# A minibinder against an OmpA family protein

The surface that the binder covers is a largely nonpolar patch of helices and loops, with charged side chains along its rim. It belongs to the target, an OmpA family protein from Gammaproteobacteria, which the 63-residue minibinder meets mainly through its own second and third helices. All structures and binding outcomes here are computed, not measured.

Target sequence: MAGLQAGFSAQDLVQALNLMNVYFNTNSNAITADSLEILSRAAEAIKAAPQGTHIEVSGHSDSVGTDQGNLDMSQKRADAVVAKLVELGVQPSSLIAKGYGSSKPIADNATDEGRAKNRRIEFTVQGE

Starting binder sequence: MSKKEKIKRAMRRLLRKHRKRNPNLFFIDFLLDILEKAEEKGNEEVEKKVVELMEKFIKKMEA

The two are predicted to dock like this:
Amino acid sequence: MAGLQAGFSAQDLVQALNLMNVYFNTNSNAITADSLEILSRAAEAIKAAPQGTHIEVSGHSDSVGTDQGNLDMSQKRADAVVAKLVELGVQPSSLIAKGYGSSKPIADNATDEGRAKNRRIEFTVQGE
Amino acid sequence: MSKKEKIKRAMRRLLRKHRKRNPNLFFIDFLLDILEKAEEKGNEEVEKKVVELMEKFIKKMEA
């Protein structure tokens, strides 16, 4: 039993988490069925992570709407992902949820494709 | 055989090696699932990034 340590770091795990995509129903914090499937695998990997692994689940929006509305929805979406992972057995102390609204775009908000890329969930090792 | 297919085969060998419950099994399963989803959608950017992460993991496990 002493030799059953993770061969992956918290950073390795977060790199993998950021390669999955979590989608929501339109104007909602309800996670799509396809996203729930991959989240169950993600939860098992998080539970197997090195002791002391802490992860921020970050919600992001496109620029459509008000700043306050975007902050609120992005927070609710991050909360929903954390809630689902906790339901799947992840320790609540391992996770925090933070909404950033539209403040951190990664693509062009002027296009439908760019807006879709900005509406995302990101994972970071807490304290990084 | 393509680099992607070689990496997939190596990951499956690691999975068989770690059939009993251990942390590496869950990480391997997760990476393989991400790659499968990316292949289904034709997302070559994600495919490349997952394979790179798999290569890093394989090197770490074989060191």
């Amino acid at each position: 039993m002493a030799g059953l340590q993770a061969g992956f770091s918290a950073q390795d795990l977060v790199q993998a988490l950021n390669l999955m995509n979590v989608y929501f129903n339109t104007n909602s914090n309800a996670i799509t069925a396809d996203s729930l499937e991959i989240l169950s695998r993600a939860a098992e990997a998080i539970k197997a992570a090195p002791q002391g692994t802490h992860i921020e689940v970050s919600g992001h929006s496109d620029s459509v709407g008000t700043d306050q509305g975007n902050l609120d929805m992005s927070q609710k979406r991050a909360d929903a992902v954390v809630a689902k992972l906790v339901e799947l057995g992840v320790q609540p102390s391992s996770l925090i949820a933070k909404g950033y609204g539209s403040s951190k775009p990664i693509a062009d908000n002027a296009t439908d494709e760019g807006r879709a890329k900005n509406r995302r969930i990101e994972f970071t090792v807490q304290g990084e | 055989m393509s680099k992607k297919e070689k990496i997939k085969r190596a990951m499956r060998r690691l999975l068989r090696k770690h059939r009993k419950r251990n942390p590496n099994l869950f990480f391997i399963d997760f990476l393989l699932d991400i790659l499968e989803k990316a292949e289904e959608k034709g997302n070559e950017e994600v495919e490349k990034k997952v394979v790179e992460l798999m290569e890093k993991f394989i090197k770490k496990m074989e060191a």

Each variant is made from the best design so far and compared with it. Target residues are always labelled as such; all other residues, and all numbered helices, belong to the binder.

## Helix 2 and the adjoining face of helix 3

Q: Is D29L predicted to be deleterious to binding of the target?

A: No; it is predicted to be advantageous. On helix 2, D29 only grazes target R41, whereas L29 rests against it. An arginine has a hydrocarbon stem beneath its charged tip, and a nonpolar neighbour may suit it better than an aspartate that forms no salt bridge. The gain comes even though P23 leaves target L4 and K56 loses its salt bridge to target D12. D29L is carried forward.

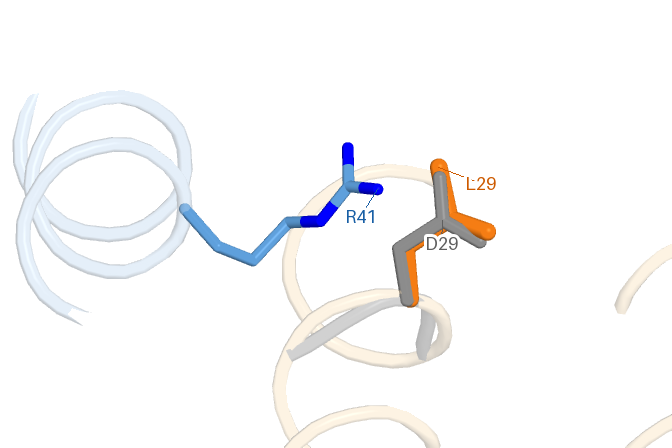
D29L beside target R41, with the old side chain in gray, the new one in orange and the target residue in blue. Dashes in these pictures mark polar contacts in a single prediction; the discussion ignores those that don't recur across predictions.

Q: True or false: compared with the best design so far, F27N/F30L/F57K changes predicted binding very little.

A: False; predicted binding deteriorates sharply. F27 lies against target F8, D12, L13 and A16, but N27 keeps only target F8. F30 spans target A16, L17, M20, I38, R41, A42 and A45, while L30 reaches just target I38, R41 and A42. On helix 3, K57 retains target F8 but loses target G7. New contacts from L31 and K37 do not compensate. Stripping aromatic rings from a nonpolar patch probably causes the loss, though this variant cannot apportion it, and the substitutions are discarded.

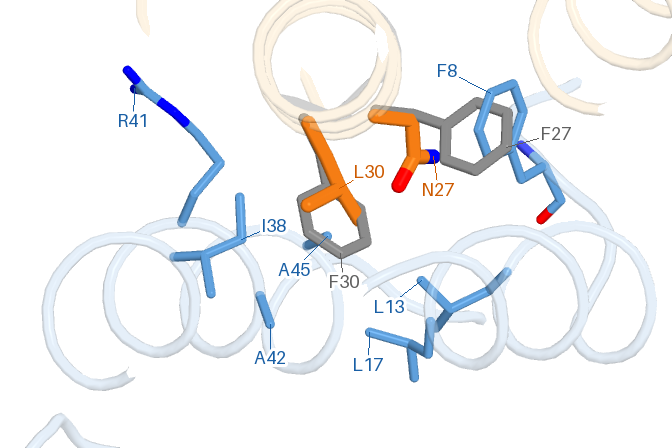
F30L and F27N among target F8, L13, L17, I38, R41, A42 and A45.

Q: Is the L53F variant predicted to bind better than, worse than or the same as the best design so far?

A: About the same, by prediction. L53 on helix 3 touches target Q15 and A16, and the larger F53 extends to target D12 and L19 as well. Meanwhile I34 loses target A16 and F57 loses target G7, so gains and losses may cancel. The substitution is not adopted from this variant.

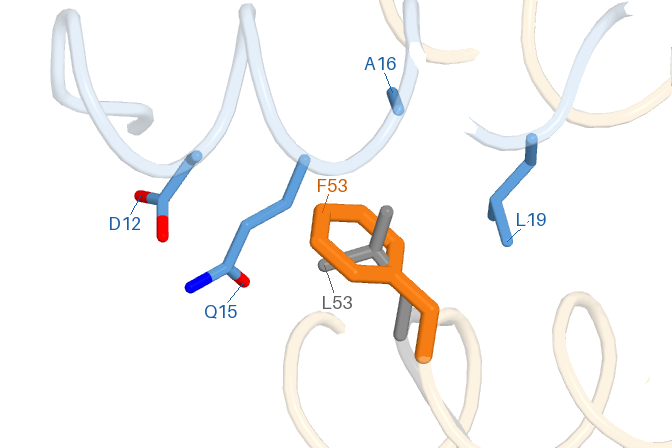
L53F with target D12, Q15, A16 and L19.

Q: Does F30M/V50F improve predicted binding to the target?

A: No, it makes predicted binding far worse. Compared with F30, the flexible M30 gains target L13 but gives up target A16, M20 and I38. On helix 3, F50 keeps the valine's contact with target L19 and adds target A16, which F27 and I34 both lose. D33 also ends up near the like charge of target E37. The new ring may crowd helix 2 out of position, but neither substitution is isolated here, and neither is kept.

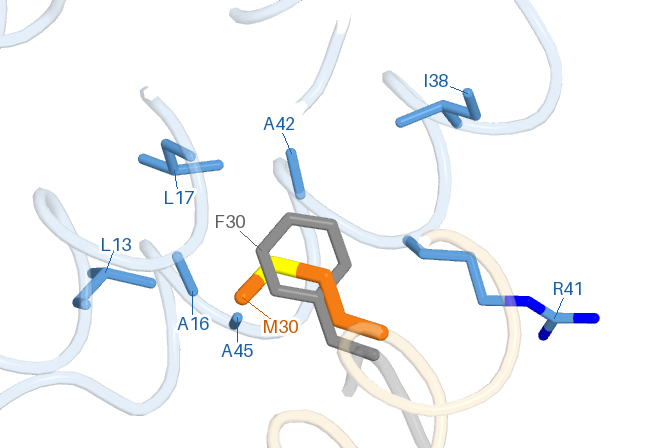
F30M surrounded by target L13, A16, L17, I38, R41, A42 and A45.

Q: Does D33S/M61I leave the predicted affinity of the binder unchanged?

A: No, predicted affinity actually increases. D33 on helix 2 forms a salt bridge with target R41; S33 replaces it with a hydrogen bond and stays in close contact. Near the end of helix 3, I61 settles against target G7, which M61 only brushes, and K56 regains its salt bridge to target D12. A small polar group seems adequate beside the arginine, and isoleucine may fit the target loop more snugly. Either could supply the gain, and both are carried forward.

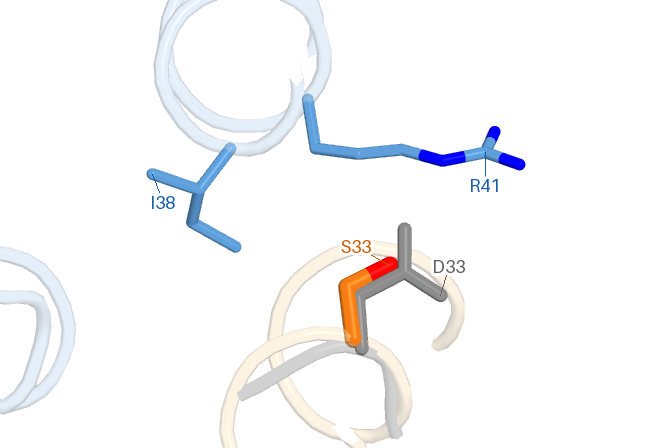
D33S next to target I38 and R41.

## Around the target's N-terminal loop

Q: Is P23F/I34W/K56H expected to harm binding?

A: Yes, it is predicted to be severely deleterious. In the best design so far, P23 starts helix 2 against target L4, A6 and A48, I34 contacts target A16 and L19, and K56 pairs with target D12. The variant cannot be placed reliably on the target, so there are no new contacts to interpret. Bulky rings might overfill closely fitted sites, but that is conjecture. All three substitutions are dropped.

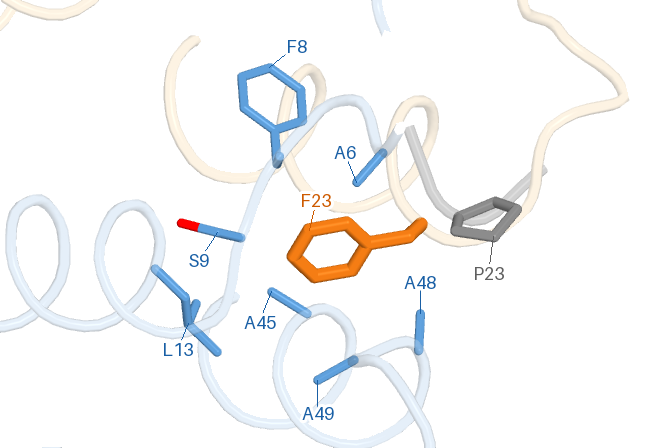
P23F with target A6, F8, S9, L13, A45, A48 and A49.

Q: True or false: E62L makes very little difference to modelled binding.

A: True; modelled binding is about the same. At the end of helix 3, neither glutamate nor leucine makes lasting contact with the target, which probably explains why the charge matters so little. E62 stays.

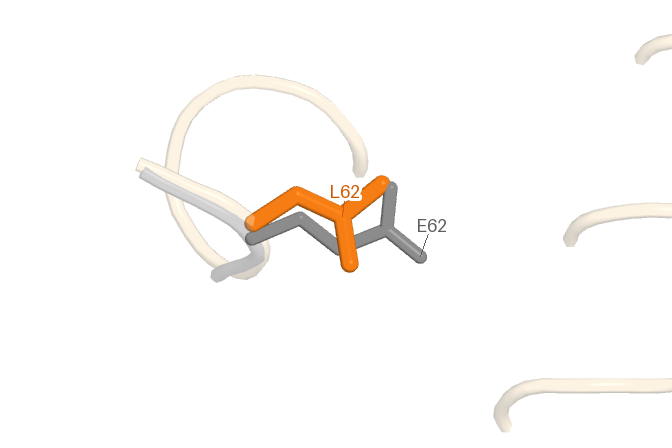
E62L, with no target residue near enough to be drawn.

Q: For predicted binding, is the F27W variant better, worse or about the same?

A: Worse, according to the prediction. W27 still touches target F8 and L13 but loses the phenylalanine's contacts with target D12 and A16. Nearby, P23 comes away from target A6 and A48, and N24 loses its hydrogen bond to the backbone of target G7. The larger indole appears to unseat the start of helix 2, suggesting that shape matters here as well as aromatic character. F27 is retained.

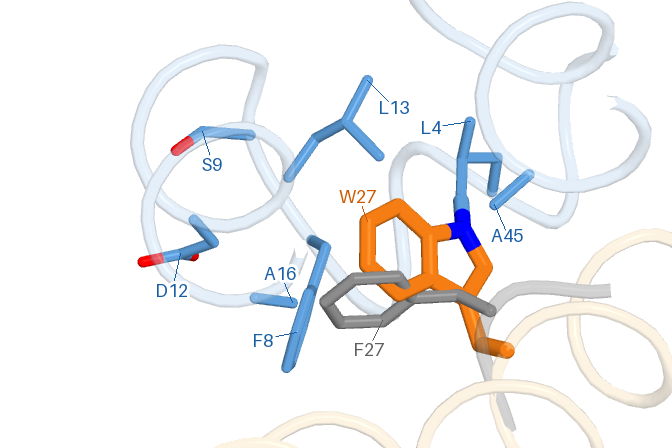
F27W among target L4, F8, S9, D12, L13, A16 and A45.

## The flanks of the interface

Q: Does F26L/E62L improve computed binding?

A: No, the computed effect is roughly neutral. F26 on helix 2 lies against target E44 and A48, and the smaller L26 keeps only the alanine. L62 again finds no steady partner, while S33 loses its hydrogen bond to target R41. The ring at position 26 seems dispensable, but the best design so far is unchanged.

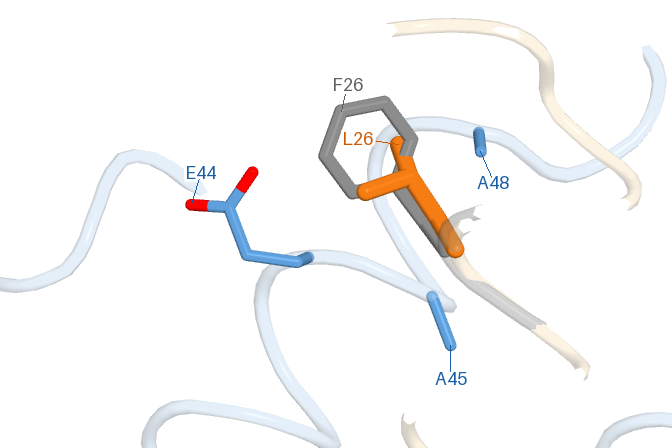
F26L beside target E44, A45 and A48.

Q: Does V50L leave the predicted affinity intact?

A: Yes, predicted affinity is essentially intact. Valine and leucine both meet target L19, and I34 picks up a contact with target M20. A slightly longer aliphatic side chain apparently does the same job on this nonpolar spot, so V50 remains.

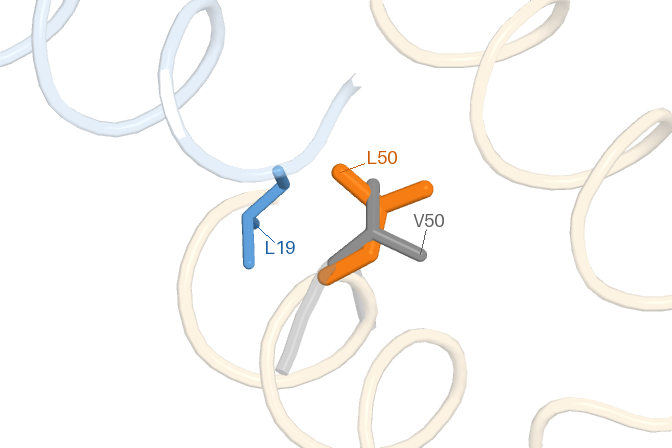
V50L next to target L19.

Q: Is F26E deleterious to modelled binding?

A: No, it is modelled as about neutral. E26 contacts target E44 and A48 just as F26 does, although it brings two negative charges close together. This part of the rim may be open enough for water to screen the repulsion, which would also fit its tolerance of leucine. F26 is kept.

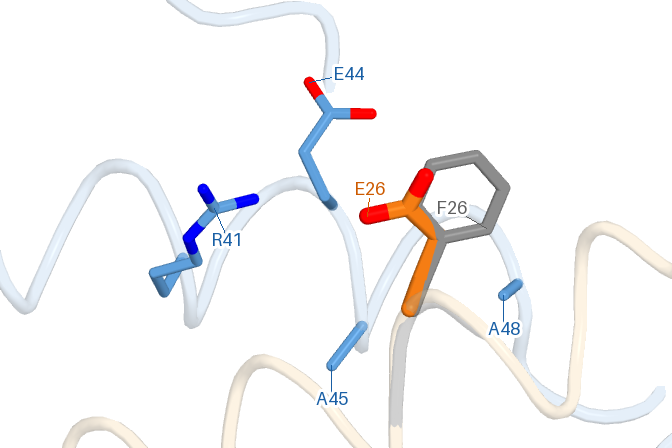
F26E with target R41, E44, A45 and A48.

Q: True or false: K60E changes predicted binding very little.

A: True; the prediction hardly moves. K60 on helix 3 forms a salt bridge with target D12, whereas E60 puts a like charge beside it, and S33 also stops packing against target R41. These contacts suggest a penalty and do not explain the result, although exposed salt bridges often contribute little. K60 stays.

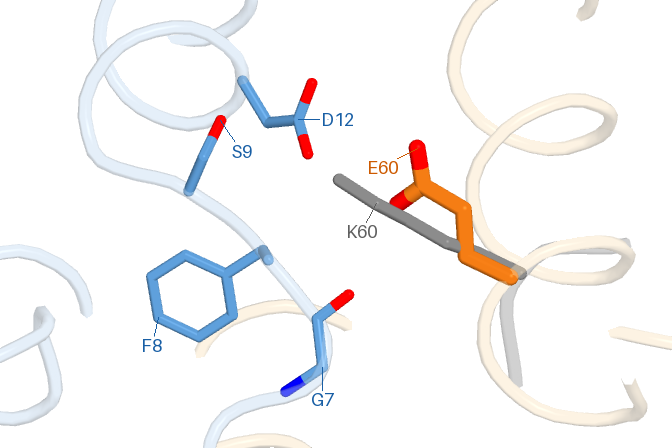
K60E near target G7, F8, S9 and D12.

## Across the target's helices

Q: Is F30L alone predicted to be better than, worse than or the same as the best design so far?

A: About the same in predicted binding. L30 holds on to target R41 and A45 but loses the ring's contacts with target A16, L17, M20, I38 and A42. The contacts do not explain why this costs so little. The result suggests that the large loss with F27N/F30L/F57K arises from the other substitutions or from their combination with F30L. F30 remains in place.

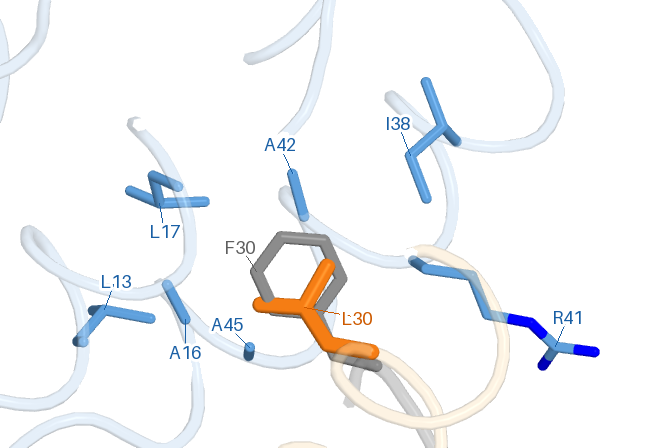
F30L among target L13, A16, L17, I38, R41, A42 and A45.

Q: Does F30L/I34Q/K41L improve predicted binding?

A: No, predicted binding becomes much worse. L30 again touches only target R41 and A45. Further along helix 2, Q34 trades the isoleucine's nonpolar contacts with target A16 and L19 for a hydrogen bond to the backbone of target A16. L41 abandons the salt bridge between K41 and target D34. Since F30L alone is tolerated, the likely causes are a polar amide on a nonpolar surface, the missing charge pair, or the combined changes. The variant is set aside.

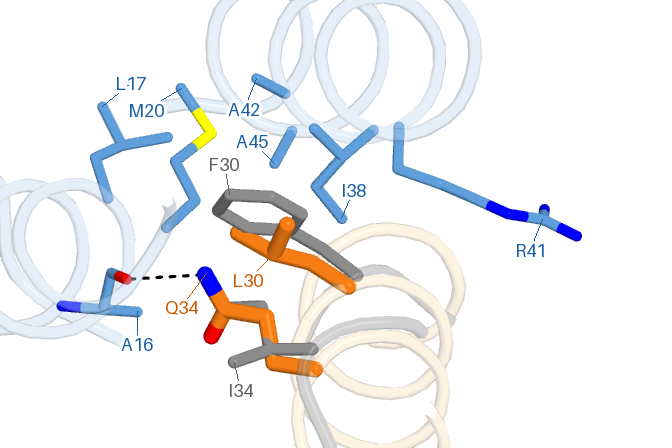
F30L and I34Q with target A16, L17, M20, I38, R41, A42 and A45.

Q: Does L29W preserve the binder's expected affinity?

A: Yes, expected affinity is about the same. In the best design so far, L29 now only skims target R41, and W29 does likewise. The earlier gain at this position may therefore owe more to replacing aspartate with a nonpolar residue than to the exact shape of leucine. L29 is retained.

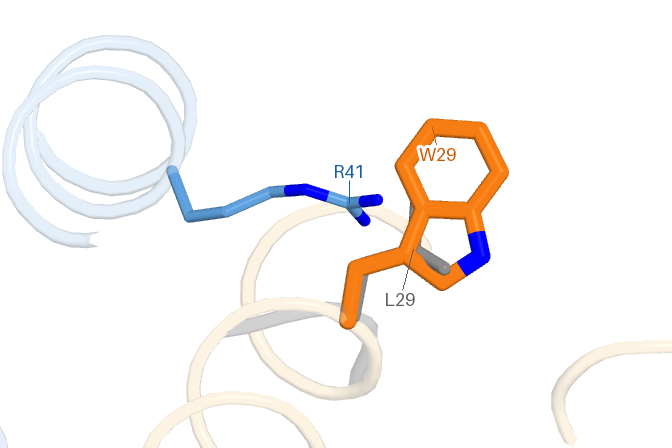
L29W beside target R41.

## Helix 3 and the loop before helix 2

Q: Is H18L/L53F/M54S predicted to be deleterious to binding?

A: No; it is predicted to be highly advantageous. In the loop, H18 has no stable target contact, whereas L18 meets target L4. F53 lies against target D12 and Q15, where L53 touches target Q15 and A16. Neither M54 nor S54 steadily engages the target.

The start of helix 2 also changes partners: P23 exchanges target A6 for target F8, and N24 rests on target G7 while its hydrogen bond moves from that residue's backbone to the backbone of target F8. K56 loses its salt bridge to target D12. Because L53F alone is neutral in an earlier design, the new leucine pairing is a plausible source of the gain, but M54S could act indirectly and the three may cooperate. All are carried forward.

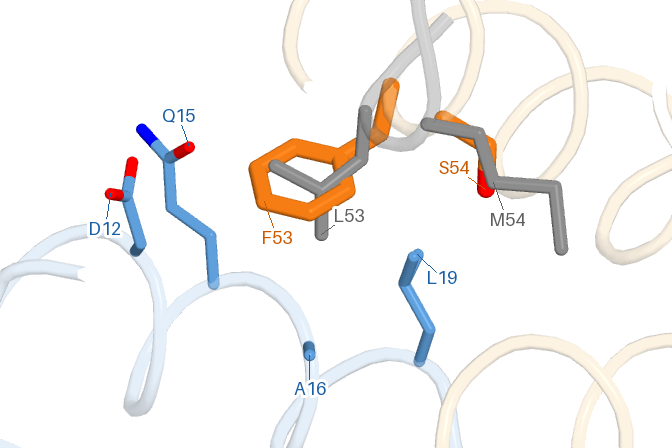
L53F and M54S with target D12, Q15, A16 and L19.

## The whole interface

The best design overall carries H18L/D29L/D33S/L53F/M54S/M61I. It is predicted to bind far better than the starting design, and its interface is modelled with confidence.

Final binder sequence: MSKKEKIKRAMRRLLRKLRKRNPNLFFILFLLSILEKAEEKGNEEVEKKVVEFSEKFIKKIEA

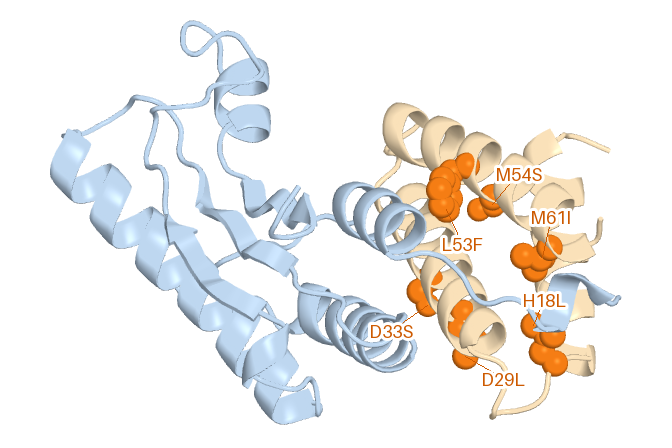
The final complex, with the target in pale blue, the binder in pale orange and the side chains that differ from the start as orange spheres.

The predictions favor a nonpolar face on helix 2: phenylalanine at 27 against target F8, L13 and A16, phenylalanine or leucine at 30, and probably an aliphatic side chain at 34 against target A16 and L19. Helix 3 extends this face with valine or leucine at 50, leucine or phenylalanine at 53, and F57 beside target F8. In the favored design, L18 and I61 both contact target L4, while N22 and N24 form hydrogen bonds to the nearby target backbone.

Beside target R41, the predictions prefer a nonpolar residue to aspartate at 29 and accept serine at 33. Positions 26, 60 and 62 tolerate the changes in charge tried there, whereas K41, paired with target D34, is safer retained. The predictions argue against tryptophan at 27 and against replacing the aromatic residues at 27, 30 and 57 together. With less certainty about the individual causes, they also disfavor F30M/V50F and the combinations that put a polar or very bulky side chain at 34.